Researcher: The target is a glutaredoxin domain-containing protein: MKKVSIYSTPWCVYCKMAKKFFEANKINFEEHDVASDAKSRDEMIKKTGQMGVPVIDVGGKIVIGFDQLKLKELLGLK
The starting binder is an antibody Fv: VH: EVQLQQSGAELVRPGALVKLSCKASGFTFTSFVMHWVKQRPEQGLELIGWIYPSTGKTIYDPKFQDKASITADTSSNTAYLQLSSLTSEDTAVYYCARGNFGPNPYWGQGTTLTVSS VL: DIKMTQSPSSMSASLGESVTITCKASRDIFNNVSWYQQKPWKSPKTLIYYASNLADGVPSRFSGSGSGQDYSLTISSLESDDTATYYCLQLFSRYSTFGSGTKLELK

Structure prediction before any mutation:
Amino acid sequence: MKKVSIYSTPWCVYCKMAKKFFEANKINFEEHDVASDAKSRDEMIKKTGQMGVPVIDVGGKIVIGFDQLKLKELLGLK
Amino acid sequence: EVQLQQSGAELVRPGALVKLSCKASGFTFTSFVMHWVKQRPEQGLELIGWIYPSTGKTIYDPKFQDKASITADTSSNTAYLQLSSLTSEDTAVYYCARGNFGPNPYWGQGTTLTVSS
Amino acid sequence: DIKMTQSPSSMSASLGESVTITCKASRDIFNNVSWYQQKPWKSPKTLIYYASNLADGVPSRFSGSGSGQDYSLTISSLESDDTATYYCLQLFSRYSTFGSGTKLELK
């Protein structure tokens, strides 16, 4: 099972949608709140240089935004 | 209360170098991205680049990569914009702006740079 | 990089009217857009962040909406104080880009 992490903020609608997508597909994930957690914020910026969420890490492969097609491909979903 | 206090107006000659400052208070300086933005007279806003003070990560718009250098000093909560090889095209107001990772972005008051021979 | 196409470039409207300014991104930016108001010789003021969230101290007659590539700022019940230039900014990619601005004048 690939490790899934999502970098999110409390006001991010697409982050909520991504988490629901993972739950519906039985995908375990870790949530990293970049608004409140300095370590997670540092990590997201270091890995990606992105300022915006969601940022999703699937087994080391970065998906910028809630790109469902790319996520389905990486997670082996239909 | 969030404040971004920028350094005063600059009048400089072509070819010179200038360093503008943006002192932050009222928030944790290392928790936000700090943007630098250029606005030429009667023109729109252009991003120059940004710095994330916690790690020192910087990103520049390609148009400014050879013009600008962005730094931060976490001991003084101050971001800096250095502009080199100044020309009349660099005459503008320069803003710092706190962005990303917070619910309420803020702008500094701006610094007017005039490049005149 | 992500291009932000803002329209219109200028507009005139009457007190009490409702106006809408649009920005189209060159790709999906997942609501990572902010809207700013700038009055002559003043610094920009944040109105909306993350597409639809009102910044502190901003009147509720300002609202933001949109998704995907298409985003809008709506100003209802225009007041004379709303004379300004309005900008969108995408805050999604490695470096942000502004729309070209919309100059709003009241009749």
Where do they meet?

Modeller: VH sits against the target helix carrying Arg41, Asp42 and Ile45, and reaches Met51 in the following loop. VL covers the target's Trp11, Tyr14, Gln50 to Val53, and Ile64 to Phe66. Numbering is sequential along each chain; binder residues are marked VH or VL, and unmarked residues are the target's. All structures and binding outcomes here are computed rather than measured.

Researcher: What does VL Phe30Ile do in CDR-L1?

Modeller: It is predicted to impair binding severely. VL Phe30 lies against Tyr14, Gly65 and Phe66, and a shorter, branched isoleucine may not cover that patch as a flat ring does. This is tentative, because the edited antibody cannot be placed reliably on the target.

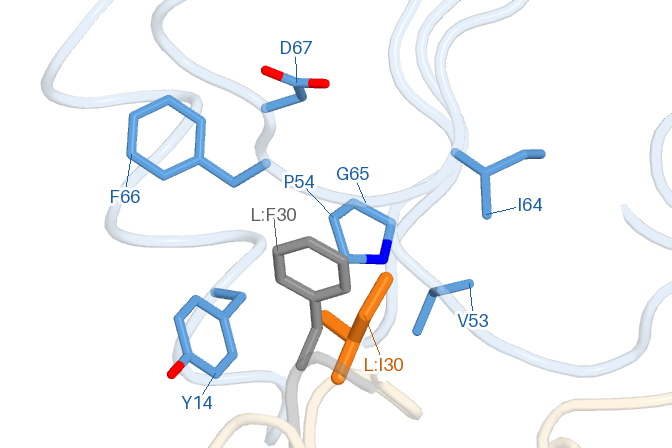
VL Phe30Ile near Tyr14, Gly65 and Phe66, with the old side chain gray, the new one orange and target residues blue. Only one of the repeated predictions is pictured each time, with dashes for its possible hydrogen bonds; some don't hold up in repeat predictions, and the text doesn't count them.

Researcher: And VH Ser31Leu + VL Phe30Ile + VL Tyr50Asp + VL Phe92Val?

Modeller: This candidate ranks far worse than the start, again without a dependable structure. It removes the hydroxyl that hydrogen-bonds to Arg41, plus rings facing Tyr14, Trp11 and Ile64. VL Phe30Ile alone already causes a large drop, so the other edits cannot be judged.

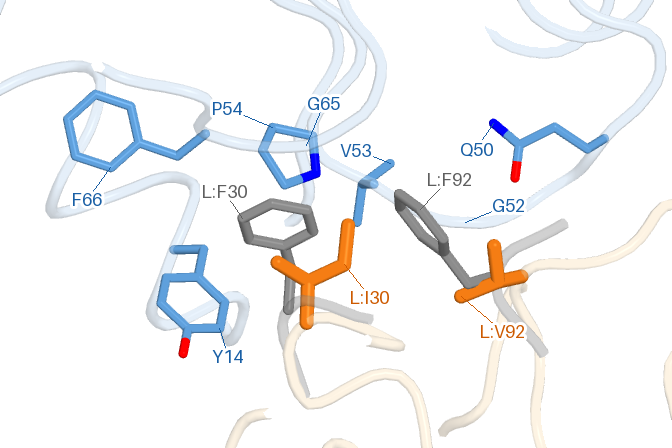
VL Phe30Ile + VL Phe92Val, shown with Tyr14, Gln50, Gly52 and Gly65.

Researcher: What about VL Phe92Leu alone, in CDR-L3?

Modeller: Predicted affinity is higher, and this becomes the running best. Leucine keeps the ring's contacts with Gly52 and Ile64, but loses Gly65 and a backbone hydrogen bond to Gln50. VH Trp50 also leaves Met51, and VH Tyr52 leaves Arg41. A smaller hydrophobic residue may fit more comfortably, though these losses don't explain the gain.

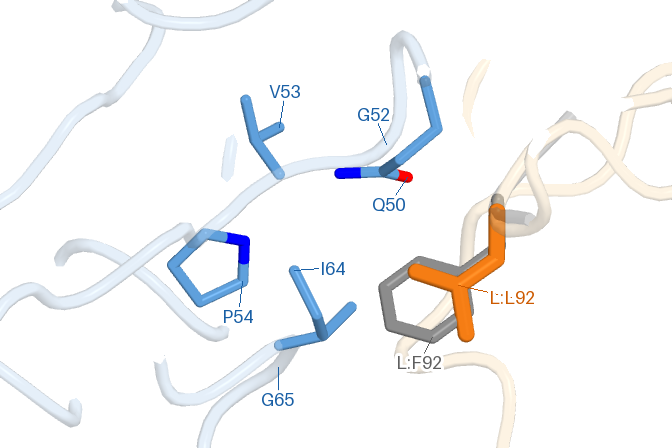
VL Phe92Leu beside Gln50, Gly52, Ile64 and Gly65.

Researcher: With that leucine in place, how does VL Phe30Tyr fare?

Modeller: It comes out ahead in the prediction and is carried forward. Tyrosine meets Tyr14, Gly65 and Phe66, just as phenylalanine does. Its hydroxyl may suit a partly exposed edge while the ring preserves the packing, but no new hydrogen bond appears to account for the difference.

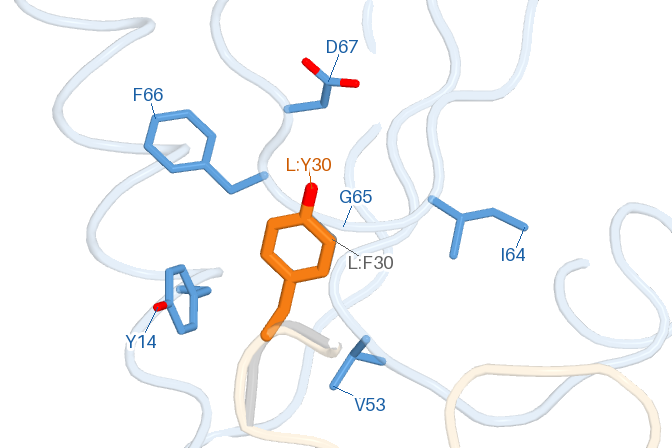
VL Phe30Tyr with Tyr14, Gly65, Phe66 and Asp67.

Researcher: Consider VL Tyr49Glu + VL Leu92Pro + VL Ser93Arg + VL Arg94Lys.

Modeller: Predicted affinity is much lower. The framework glutamate loses the tyrosine's contact with Trp11. In CDR-L3, proline faces Met51 instead of Gly52 and Ile64, the new arginine reaches Ile64, and lysine lacks the old arginine's hydrogen bond to the Thr48 backbone. The backbone bond between VL Leu91 and Gly52 also disappears. That suggests a rearranged loop, though no single edit can be blamed.

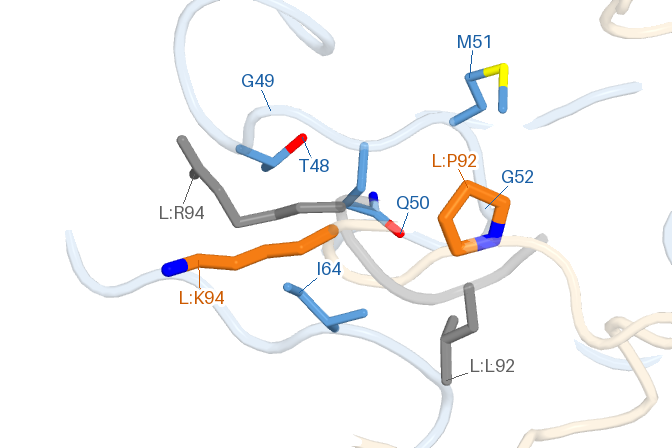
VL Leu92Pro + VL Arg94Lys alongside Thr48 to Gly52 and Ile64.

Researcher: What happens with VL Tyr50Ile, in CDR-L2?

Modeller: It ranks worse than the running best. Tyrosine touches both Trp11 and Cys12, whereas isoleucine retains only Trp11. Being hydrophobic seems insufficient here; a broad ring probably covers this target loop more fully.

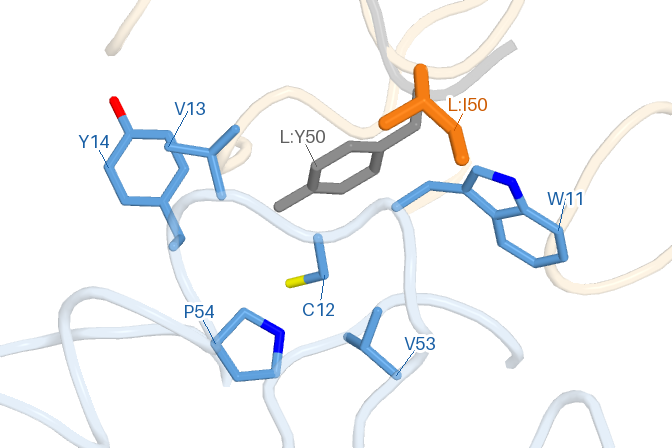
VL Tyr50Ile near Trp11, Cys12 and Val53.

Researcher: And VH Ser54Lys, in CDR-H2?

Modeller: The edit is predicted to impair binding. Serine hydrogen-bonds to Asp42; lysine rests against it and forms a salt bridge, while VL Leu92 gains a backbone bond to Gln50. Those contacts look favorable, so the cost may lie in immobilizing a long side chain and stripping water from the paired charges.

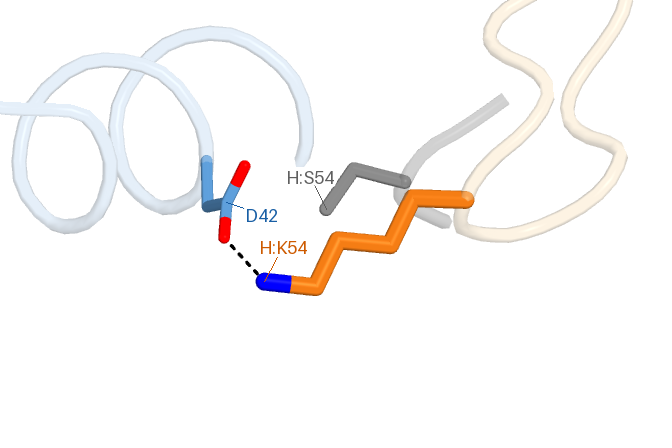
VH Ser54Lys next to Asp42.

Researcher: How about VH Ser31Asn + VH Val33Leu + VH Gly99Asp + VL Tyr49Phe?

Modeller: Together they are predicted to improve binding, and all four join the running best. In CDR-H1, asparagine adds a side-chain hydrogen bond to Arg41, where serine by now offers only its backbone bond. Leucine reaches farther than valine, touching Ile45 as well as Met51. In CDR-H3, aspartate meets Met51 where glycine has no stable contact, and the VL phenylalanine keeps a ring on Trp11.

Elsewhere, VH Tyr52 gains contact with Arg41, VH Phe101 with Ala35 and VH Pro103 with Trp11, while VH His35 leaves Met51. A closer fit along the helix is plausible, but the credit belongs to the set.

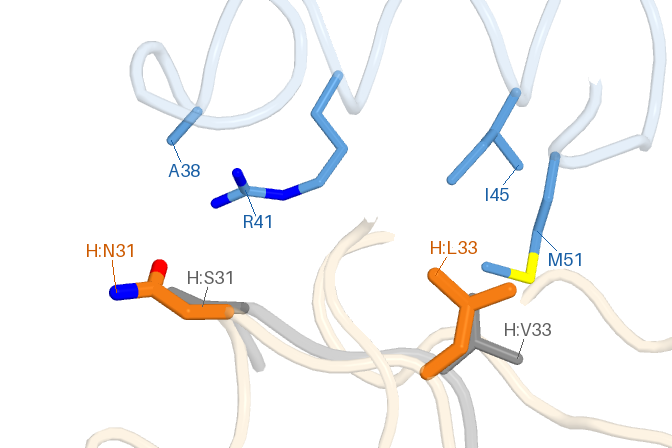
VH Val33Leu + VH Ser31Asn with Ala38, Arg41, Ile45 and Met51.

Researcher: From there, what of VH Leu33Arg + VH Tyr52Phe + VH Asp99Glu + VL Tyr50Phe?

Modeller: That candidate falls far behind in the prediction. Arginine still touches Ile45 and Met51, but brings a charge to a nonpolar patch, and glutamate only grazes Met51 and Arg41. VH Phe52 keeps contact with Asp42 alone, losing the tyrosine's hydrogen bonds, and neighboring bonds to Arg41 and Asp42 go too. VL Phe50 loses Cys12. The thinner polar network may matter, although the effects cannot be separated.

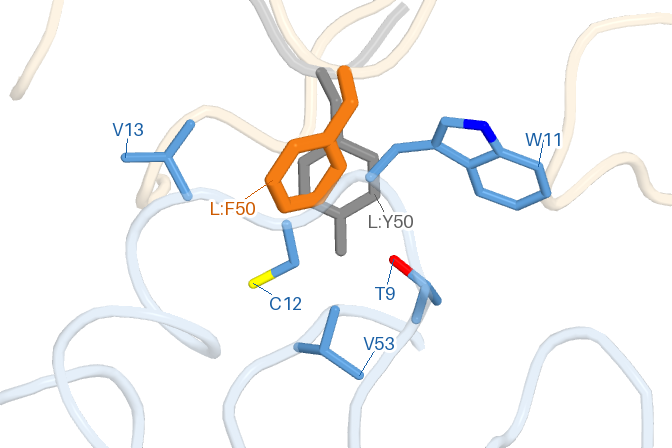
VL Tyr50Phe beside Trp11, Cys12 and Val53.

Researcher: And VH Lys57Pro + VL Tyr50Trp + VL Ser93Asp + VL Arg94Gln?

Modeller: Predicted affinity drops steeply. Proline largely gives up the lysine's contact with Ile45, and glutamine only brushes Gly49 and Gln50, where arginine lies close. Tryptophan keeps Trp11 and Val53 but misses Cys12; aspartate, like serine, hardly reaches Gln50. Several packing losses may add up, since lysine and arginine supply long carbon chains as well as charge.

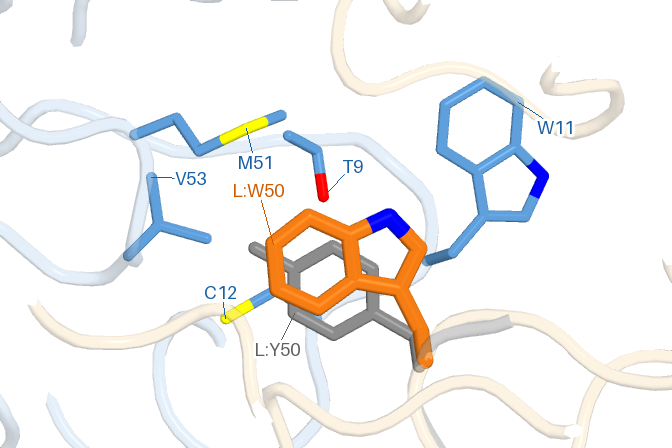
VL Tyr50Trp among Trp11, Cys12, Met51 and Val53.

Researcher: What does VH Asn100Ile do in CDR-H3?

Modeller: It ranks far worse. The asparagine merely skims Val34 and Ala35, and isoleucine makes no lasting contact, so direct interactions explain little. However, VH Asp99 loses Met51, VH Phe101 loses Val34, and VH Asn31 loses its side-chain bond to Arg41. VH Asn100 may therefore support the loop shape that positions other residues.

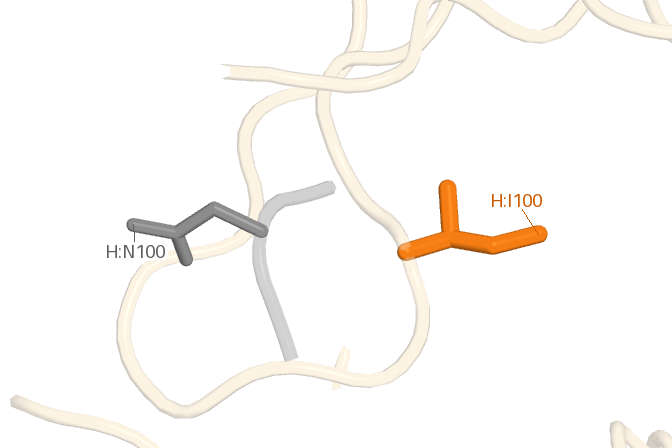
VH Asn100Ile, with the old binder laid onto the new pose and no target residue close enough to draw.

Researcher: Take VH Tyr52Leu + VL Tyr30Phe + VL Leu91Gln + VL Ser93Phe.

Modeller: This set comes out behind in the prediction. Leucine preserves the tyrosine's packing on the helix but cannot hydrogen-bond to Arg41 and Asp42. Arg41 gains bonds with VH Thr30 and VH Ser54 while losing one with VH Asn31, and Ile45 loses VH Leu33 and VH Lys57. VL Phe30 keeps its contacts but reverses an earlier favorable edit. VL Gln91 retains the backbone bond to Gly52 and adds Met51, while VL Phe93 remains peripheral. The new contacts apparently don't offset the losses.

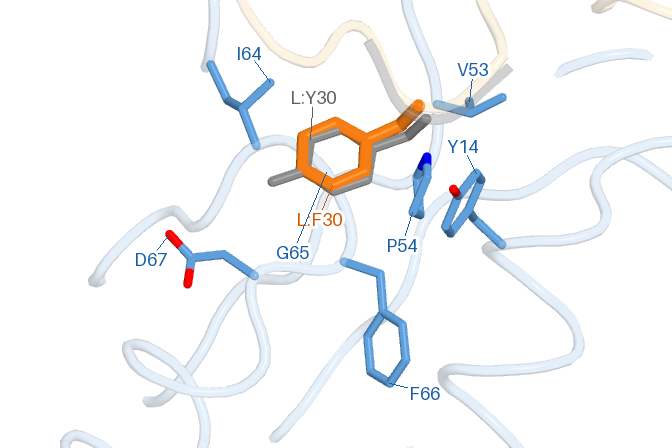
VL Tyr30Phe near Tyr14, Gly65 and Phe66.

Researcher: What about VH Tyr52Asn by itself?

Modeller: It is predicted to impair binding greatly. Asparagine still hydrogen-bonds to Asp42, but loses the bond to Arg41 and the ring's packing across Arg41, Asp42 and Ile45. Side-chain bonds from VH Asn31 and VH Ser54 vanish too. Tyrosine's value probably lies in combining a broad surface with a polar tip.

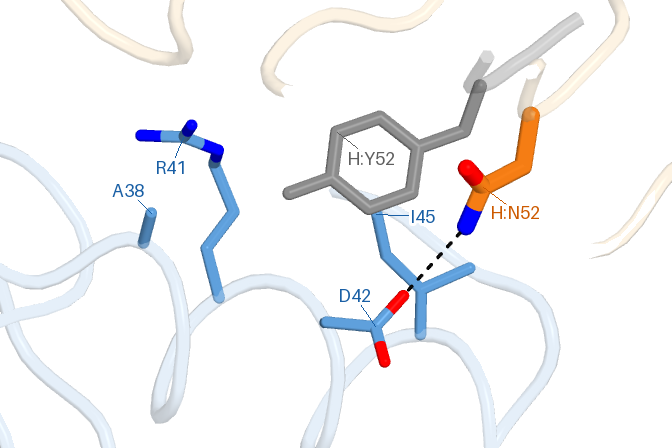
VH Tyr52Asn facing Ala38, Arg41, Asp42 and Ile45.

Researcher: And VL Asn31Pro, in CDR-L1?

Modeller: Predicted affinity is far lower. Both residues touch Tyr14, but the VL Gly68 backbone loses its hydrogen bond to Tyr14. VH His35 replaces VH Asp99 against Met51, and VL Asn53 gains a bond to the Trp11 backbone. Proline restricts the backbone and lacks an amide hydrogen, so it may distort the loop and shift the fit.

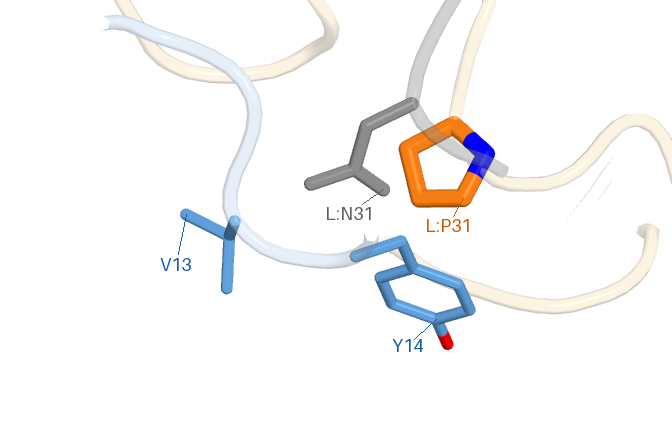
VL Asn31Pro beside Val13 and Tyr14.

Researcher: How does VL Tyr30Asn compare?

Modeller: It ranks far worse than the running best. Asparagine keeps Tyr14 and Gly65 but exchanges packing against Phe66 for a hydrogen bond to its backbone; VH His35 again takes over Met51 from VH Asp99. Taken with the isoleucine result, this suggests that the position needs an aromatic face.

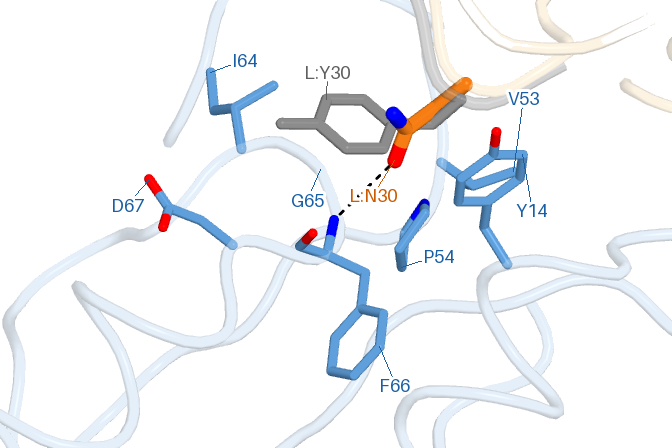
VL Tyr30Asn with Tyr14, Gly65 and Phe66.

Researcher: Which design is best overall?

Modeller: The one carrying VH Ser31Asn + VH Val33Leu + VH Gly99Asp + VL Phe30Tyr + VL Tyr49Phe + VL Phe92Leu. It ranks far better than the start, with a confidently predicted interface: VH: EVQLQQSGAELVRPGALVKLSCKASGFTFTNFLMHWVKQRPEQGLELIGWIYPSTGKTIYDPKFQDKASITADTSSNTAYLQLSSLTSEDTAVYYCARDNFGPNPYWGQGTTLTVSS VL: DIKMTQSPSSMSASLGESVTITCKASRDIYNNVSWYQQKPWKSPKTLIFYASNLADGVPSRFSGSGSGQDYSLTISSLESDDTATYYCLQLLSRYSTFGSGTKLELK

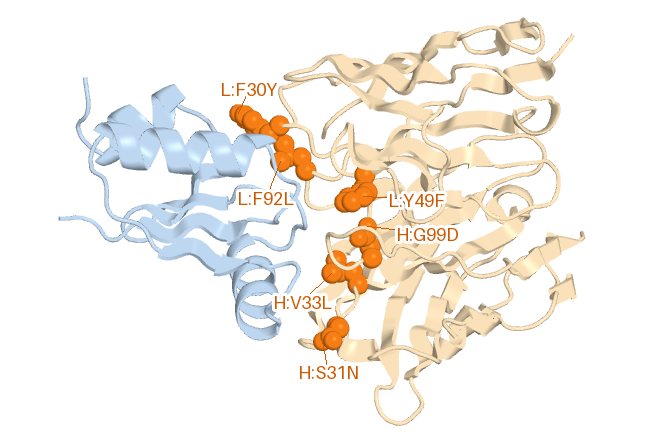
The whole final complex, with the target pale blue, the binder pale orange and side chains that differ from the start as orange spheres.

Researcher: What does this target want from a binder?

Modeller: The predictions favor tyrosine at three places: VL 30 against Tyr14, Gly65 and Phe66; VL 50 over Trp11 and Cys12; and VH 52 across Arg41, Asp42 and Ile45. They prefer leucine to phenylalanine at VL 92 beside Ile64, and serine to lysine at VH 54 beside Asp42.

VH Asn31, VH Leu33, VH Asp99 and VL Phe49 are favored as a group. VH Phe101 supplies broad hydrophobic contact and VL Leu91 a backbone bond to Gly52, though neither is tested alone.

The predictions argue against replacing those tyrosines with nonaromatic residues, putting proline at VL 31, or exchanging VH Asn100 for isoleucine. They favor keeping ring packing and, probably, loop shape over gaining an extra salt bridge or hydrogen bond.